# Nanobody mutations against 5-hydroxyisourate hydrolase

The nanobody covers a patch of 5-hydroxyisourate hydrolase made of β-strands, their adjoining loops and the C-terminal tail, where leucines and aromatic rings lie beside histidines and arginines. All structures and effects on binding described here are computed, and none is measured.

Target sequence: MSQITSHVLDLSVGRPAAGVPLSLFKLDEIDQSKVTETIGRGVTNEDGRATDLVETNIVLKKGSYKLHFNLSSYFKGRGIKIFFPSADIIFVIEGTGEHYHIPLLLSPFGYSTYRGS

Starting nanobody: QVQLQESGGGLVQPGGSLRLSCAASGDVSRVLHNGWYRQAPGHQRELVAVKILETQEGYTESVKGRFTISRDNARKMVYLQMNSLKPEDTAVYYCNALYSYLIGGREEYYFYWGQGTQVTVSS

Structure prediction before any mutation:
């Protein structure tokens, strides 16, 4: 199980969002606009889950990370005019090896996230 | 495991009002989203209104200012107040809910749909 997981839920149609590309980045602790490392990439499965972002045996170090969702790629084949081509969620990891779950709730009106389990 | 049942549909004249109710029963958990959708004959089901988490609401453009979504967590009810109804609002209205369940320390997410209630707006 990846230490970082996500789940994309498309509220416009009331279904999980399959095929959303994600990227996980480590950020510089002084300048959080700067990416210092690409940790992993994934695409949500048919259940809308991203479960393979981090290799199973890796414990991420304490610090700030960014999860990038490519929403334009997802909406491209659905004929939906998009306002948000991507979503970037910045969060902190304590470095103790615990699991972090970051779901994305998509609607035509915006997106929402929270720290899940 | 969760069942959603709509009620409150019916026949109404243009300019009238209806309030749709959606009752949740069964293994209800933390609600992340409630939504109302509608489907007219020959059309795809479309989103009408959403309530996301505790505070966020959104409405499709054609119903803004006329429809209001609300939720009563204690009664496990969701409502759609529909005012100033127009013939083009005629459709079957479906409620939808997204719940999260904590299973083995991990969240699992499930969408549930009601069976629909007919709203007909005609003179």
């Amino acid at each position: 199980m990846s230490q970082i997981t996500s789940h994309v839920l498309d509220l416009s149609v009331g279904r999980p969002a399959a095929g959303v590309p994600l990227s996980l980045f480590k950020l510089d602790e002084i300048d959080q606009s700067k990416v210092t490392e690409t940790i992993g990439r994934g695409v949500t499965n048919e259940d809308g889950r991203a479960t393979d972002l981090v290799e199973t045996n890796i414990v991420l170090k304490k610090g700030s990370y960014k999860l990038h969702f490519n929403l334009s790629s997802y909406f491209k084949g659905r004929g939906i005019k998009i306002f948000f081509p991507s979503a970037d969620i910045i969060f902190v990891i304590e470095g103790t090896g615990e699991h972090y779950h970051i779901p994305l709730l998509l609607s035509p009106f915006g997106y929402s996230t929270y720290r899940g389990s | 495991q969760v069942q959603l049942q709509e009620s409150g549909g019916g026949l109404v004249q243009p300019g009238g009002s209806l309030r749709l109710s959606c009752a949740a029963s069964g293994d209800v958990s933390r609600v992340l989203h409630n939504g109302w959708y509608r489907q007219a004959p020959g059309h795809q089901r479309e989103l009408v209104a959403v309530k996301i988490l505790e505070t966020q609401e959104g409405y499709t453009e054609s119903v803004k200012g006329r429809f209001t979504i609300s939720r009563d967590n204690a009664r496990k009810m969701v409502y759609l107040q529909m005012n100033s109804l127009k013939p083009e609002d005629t459709a079957v209205y479906y409620c939808n809910a997204l719940y999260s369940y904590l299973i083995g320390g991990r969240e699992e997410y499930y969408f549930y749909w009601g069976q629909g209630t007919q709203v007909t707006v005609s003179s």

Residues are numbered sequentially along each chain, without an antibody numbering scheme. Target residues are always labelled as such, and all others belong to the binder. Each step mutates the running best, initially the starting nanobody, and is compared with it.

## Step 1: L53F + N96R

When introduced into this binder, L53F + N96R is predicted to impair binding severely. In CDR2, F53 keeps the leucine's contacts with target L105 and Y114 and adds target S112. In CDR3, R96 hydrogen-bonds to the backbone of target G14, which the asparagine only grazes. However, framework Y37 and W113 lose their packing against target V13 and G14, so the long arginine may crowd its neighbours. Neither mutation is kept.

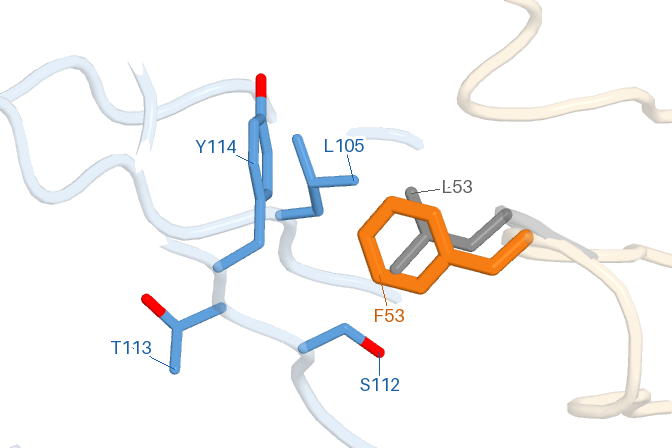
L53F, with the old side chain in gray, the new one in orange and target L105, S112, T113 and Y114 in blue. Here and below, any dashes link polar atoms that lie close in one sampled model; only those that persist from model to model count as bonds in the text.

## Step 2: N96T + F111Y

The N96T + F111Y mutations greatly compromise predicted affinity and are dropped. In the running best's CDR3, N96 brushes target G14, while F111 nestles among target L9, L11, G14, R15 and P16. An added hydroxyl may suit that niche poorly, but the mutant cannot be placed reliably on the target, leaving the cause open.

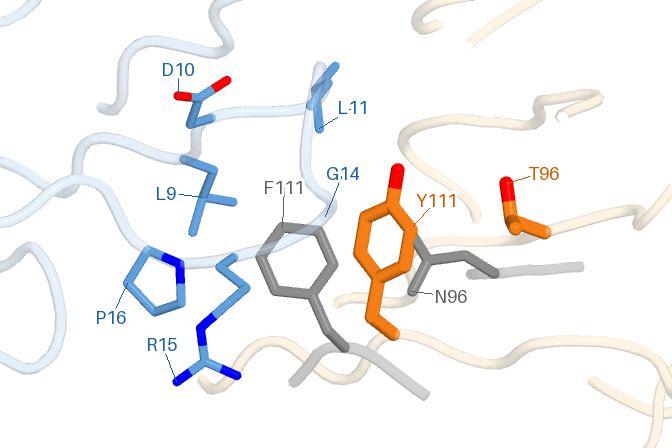
N96T + F111Y with target L9, L11, G14, R15 and P16.

## Step 3: T55D + Y109E

For this binder, T55D + Y109E is expected to help binding, and both mutations enter the running best. Y109 in CDR3 hydrogen-bonds to target H101 and Y114. E109 keeps these bonds, adds one to target H7 and bonds through its backbone to target R49, though packing on target P103 is lost and E107 sheds some contacts. A carboxylate plausibly suits this cluster of hydrogen-bond donors. Position 55 in CDR2 has no lasting contact either way, but a contribution from D55 cannot be excluded.

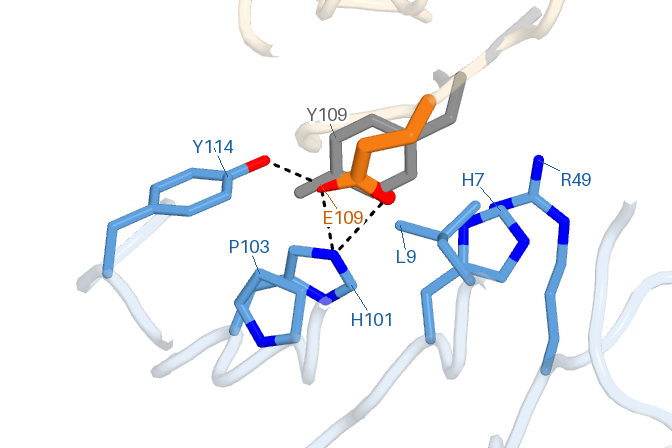
Y109E among target H7, L9, R49, H101, P103 and Y114.

## Step 4: E109W

Introducing E109W impairs modelled binding, so the glutamate stays. Tryptophan lies against target H7, L9, H101, P103 and Y114 but makes none of the glutamate's hydrogen bonds. Broader packing apparently does not make up for them.

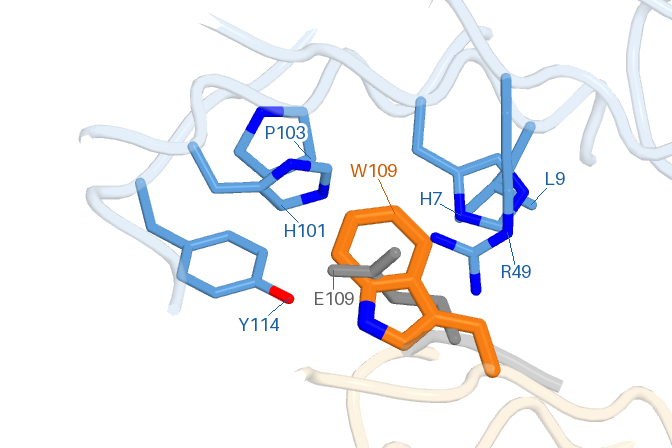
E109W beside target H7, L9, R49, H101, P103 and Y114.

## Step 5: L32T

The L32T mutation sharply compromises computed affinity and is discarded. Both side chains at this CDR1 position touch target Y114, and the only contact lost is between E107 and target S117. The smaller, more polar threonine may cover the tyrosine ring less well, but the contacts do not explain so large a drop.

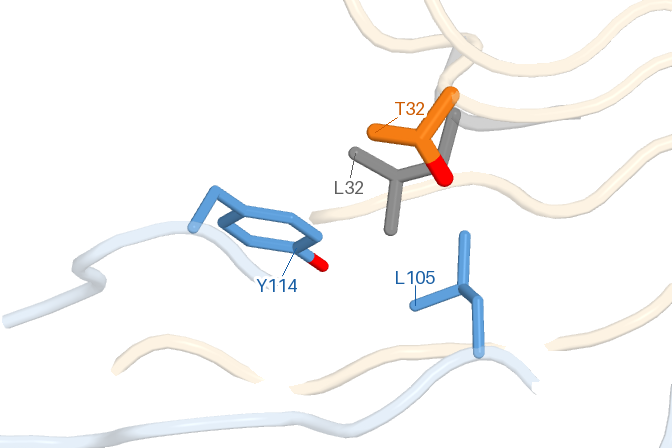
L32T with target L105 and Y114.

## Step 6: L98R + E107H

For this binder, L98R + E107H strongly hinders predicted binding, and the running best stands. Before these CDR3 changes, L98 rests on target L9, and E107 lies along target H101, G116 and S117. The mutant has no dependable modelled position. Placing a charge against a leucine could be costly, as could losing the glutamate beside the target's tail.

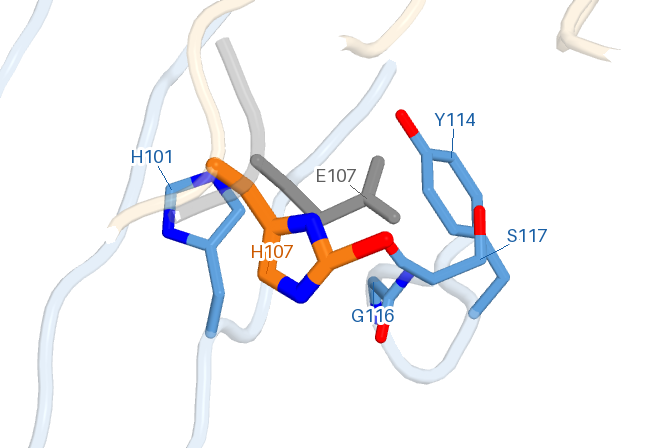
E107H with target H101, Y114, G116 and S117.

## Step 7: S29G + E57T

When introduced together, S29G + E57T is predicted to improve binding, and the pair is carried forward. Neither position, in CDR1 and CDR2 respectively, holds a steady contact before or after. Elsewhere, E107 trades packing on target S117 for a hydrogen bond to its backbone, and W113 gains a bond to the backbone of target G14. The benefit seems indirect, perhaps through loop shape, and cannot be assigned to either mutation.

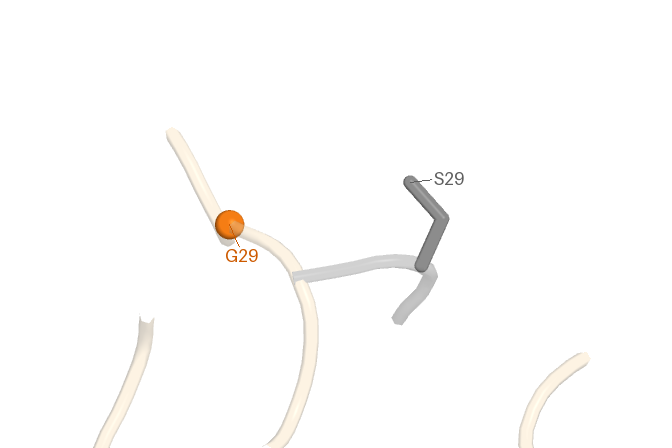
S29G, with the old binder laid onto the new pose and no target residue near enough to draw.

## Step 8: I52V

The I52V mutation spares predicted affinity. Valine is one carbon smaller but still reaches target L11 from CDR2, so either branched hydrophobic residue seems adequate. With no clear gain, the running best keeps I52.

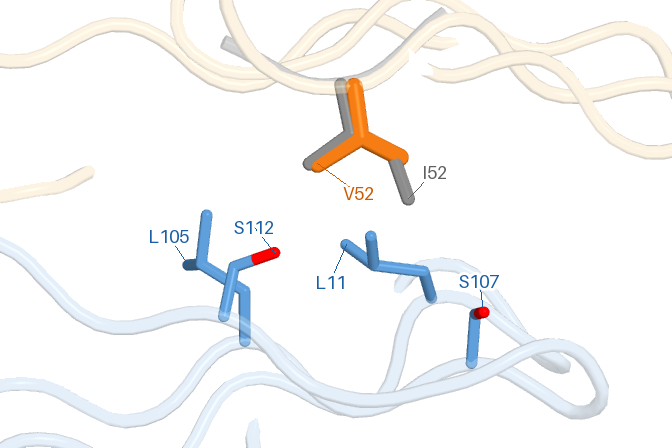
I52V near target L11, L105, S107 and S112.

## Step 9: Y59G + R106A

Y59G + R106A is expected to hinder binding and is not kept. In CDR3, alanine loses the arginine's contact with target H99. Position 59 in CDR2 only skims target F109 in either form, but framework L47 loses its hold on that ring, and the backbone bond between E107 and target S117 disappears. Either truncation could be responsible.

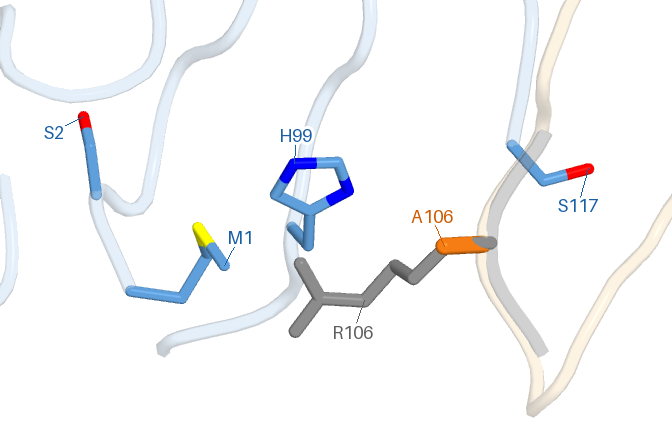
R106A with target M1, S2, H99 and S117.

## Step 10: E108T + E109Y

When introduced into this binder, E108T + E109Y impairs computed binding, so both glutamates remain. Position 108 in CDR3 has only marginal contact with target R49 before and after. The restored Y109 bonds to target H101 and Y114 but lacks the bonds E109 makes to target H7 and R49. This agrees with the preference for glutamate seen in step 4, although T108 may share the blame.

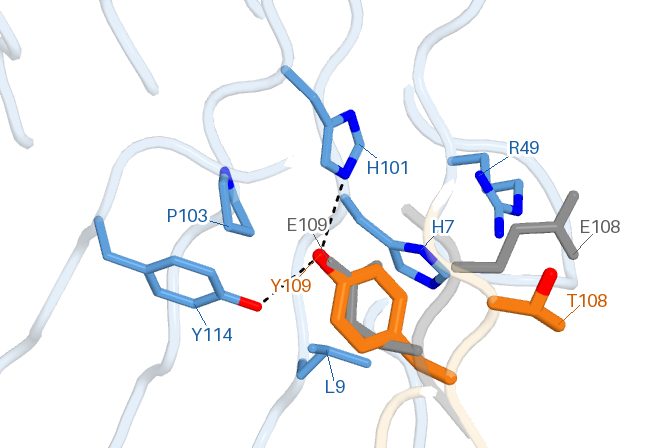
E108T + E109Y among target H7, L9, R49, H101, P103 and Y114.

## Step 11: H33L + F111Y

The H33L + F111Y mutations heavily compromise modelled affinity and are dropped. In CDR1, L33 touches target L11 as the histidine does. Y111, however, loses the phenylalanine's contacts with target L11 and P16, and W113 loses its bond to target G14. Both designs containing F111Y fare much worse, which casts suspicion on the hydroxyl, though each carries a second mutation.

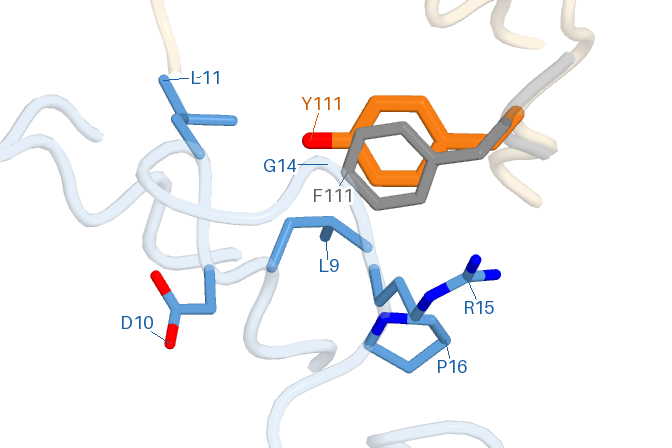
F111Y beside target L9, L11, G14, R15 and P16.

## Step 12: E108D

For this binder, E108D is predicted to help binding, and it joins the running best. Where E108 hardly engages target R49, D108 forms a salt bridge with it and a hydrogen bond to target H7. The charge is unchanged, so the gain probably comes from the shorter side chain placing its carboxylate within reach of both partners.

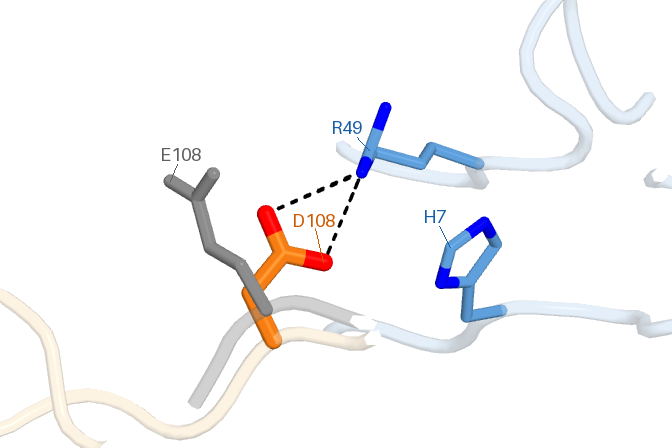
E108D with target H7 and R49.

## Step 13: D108Q + E109F

Introducing D108Q + E109F greatly impairs predicted binding, and both acids are retained. Neutral Q108 replaces the salt bridge to target R49 with a hydrogen bond and loses target H7. The binder's new F109 packs widely but forfeits the bonds to target H7, R49, H101 and Y114. Removing both carboxylates probably leaves this polar patch poorly matched.

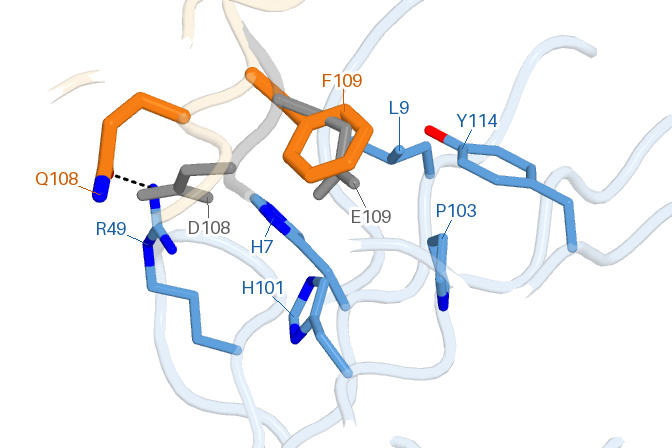
D108Q + E109F among target H7, L9, R49, H101, P103 and Y114.

## Step 14: R30Q

The R30Q mutation leaves computed affinity about the same and is not adopted. R30 in CDR1 only brushes target Y114, R115 and G116, and glutamine makes no stable contact, suggesting a peripheral position. The bond from Q56 to target S112 also goes, at no evident cost.

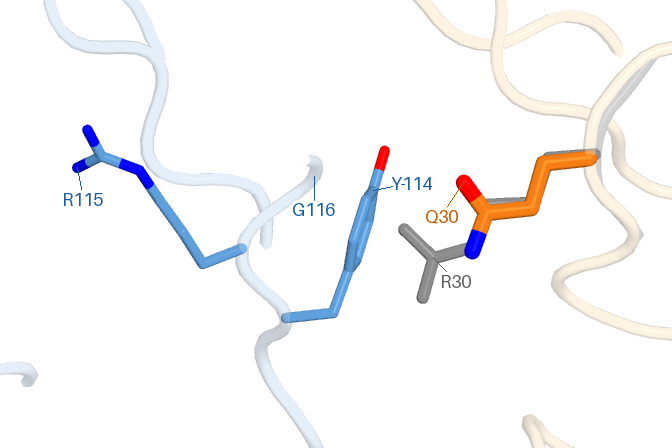
R30Q near target Y114, R115 and G116.

## Step 15: R106L + F111V

For this binder, R106L + F111V hinders modelled binding and is discarded. L106 keeps the arginine's contact with target H99 but not with target M1. V111 scarcely reaches target L9 and G14, and is probably too small for the niche that phenylalanine fills. The two effects cannot be separated.

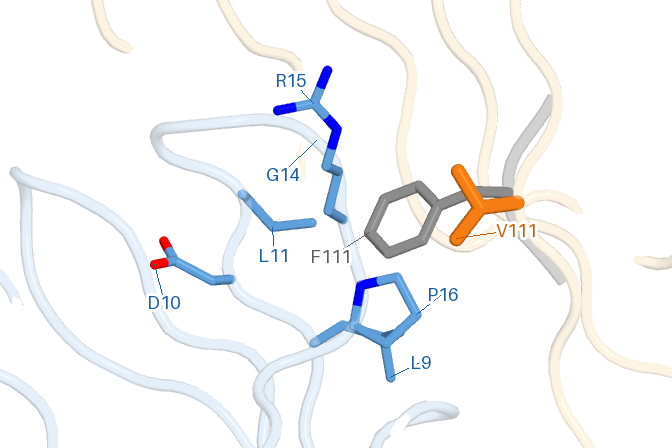
F111V with target L9, L11, G14, R15 and P16.

## Step 16: L53S + F111Q

When introduced into this binder, L53S + F111Q is expected to impair binding severely, and neither is kept. S53 lets go of target L105, and Q111 retains only target G14 among the phenylalanine's partners. L47, I52 and Q56 also lose contacts. Making two hydrophobic positions polar appears to loosen the wider interface.

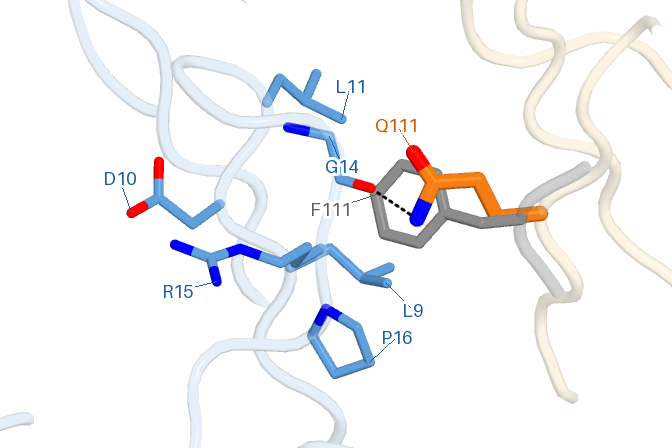
F111Q beside target L9, L11, G14, R15 and P16.

## Step 17: G58T + L98Y

The G58T + L98Y mutations sharply compromise predicted affinity and are dropped. Both add contacts: T58 in CDR2 packs against target F109, which glycine only grazes, and Y98 extends beyond target L9 to target H7 and L105. Meanwhile, L47 loses target F109, D108 loses target H7 and E109 loses target L9. The larger side chains may displace neighbours that serve those same target residues better.

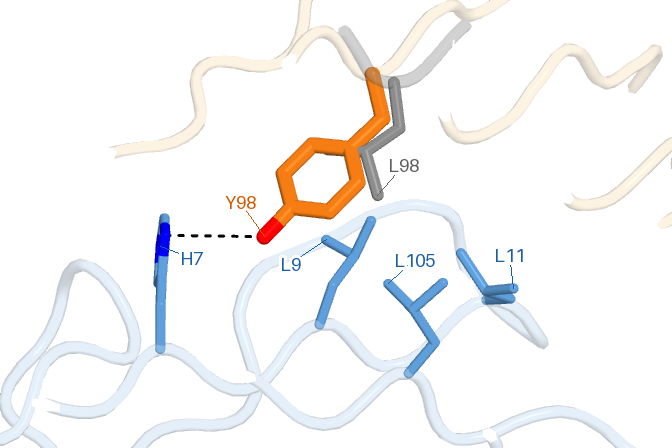
L98Y with target H7, L9, L11 and L105.

## Step 18: L53F

For this binder, L53F alone is predicted to be binding-neutral, so L53 stays. The ring keeps target L105 and adds target S112 and Y114 without clear benefit. This points to N96R as the likelier cause of the loss in step 1, although the surrounding sequence has since changed.

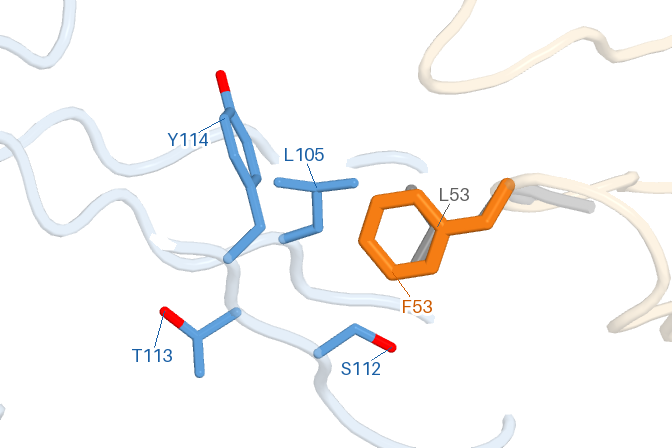
L53F beside target L105, S112, T113 and Y114.

## Step 19: L53V + G58L

Introducing L53V + G58L impairs computed binding, and the running best is unchanged. V53 falls short of target L105, and L58 merely brushes target S107. L47 and V50 both lose target F109, and Q56 loses its bond to target S112. Shorter reach at 53, added bulk at 58 or both could account for the result.

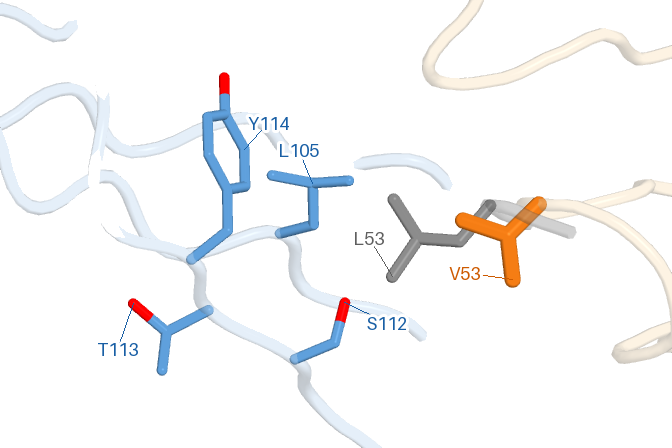
L53V with target L105, S112, T113 and Y114.

## The final design

The best design overall comes from step 12 and carries S29G + T55D + E57T + E108D + Y109E. It is predicted to bind far better than the starting nanobody, with a confidently modelled interface.

Final sequence: QVQLQESGGGLVQPGGSLRLSCAASGDVGRVLHNGWYRQAPGHQRELVAVKILEDQTGYTESVKGRFTISRDNARKMVYLQMNSLKPEDTAVYYCNALYSYLIGGREDEYFYWGQGTQVTVSS

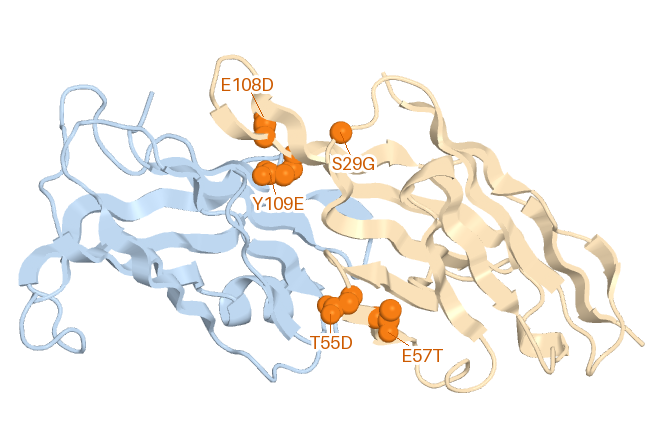
The final complex, with the target in pale blue, the binder in pale orange and the side chains that differ from the start as orange spheres.

## What this target wants from a binder

The predictions favor an acidic pair in CDR3 facing target H7, R49, H101 and Y114: aspartate at 108 for a salt bridge, and glutamate at 109 for a network of hydrogen bonds. Every design that swaps E109 for an aromatic residue fares worse, even when it packs more widely.

Around that pair, they favor hydrophobic side chains of matching size: phenylalanine at 111 among target L9, L11 and G14 to P16, and leucines at 32, 98 and 53 against target Y114, L9 and L105 respectively. Phenylalanine is tolerated at 53, and valine at 52. Framework Y37, L47 and W113 complete the modelled interface, along with H33, V50, Q56, R106 and E107 in the loops. G29, D55 and T57 belong to favored pairs but have no steady contacts of their own.

The predictions argue against threonine at 32 and, on the evidence of paired mutations only, against tyrosine, valine or glutamine at 111, small residues at 53, and larger ones at 58, 96 and 98. A new contact appears to be worth little when it costs neighbouring residues theirs.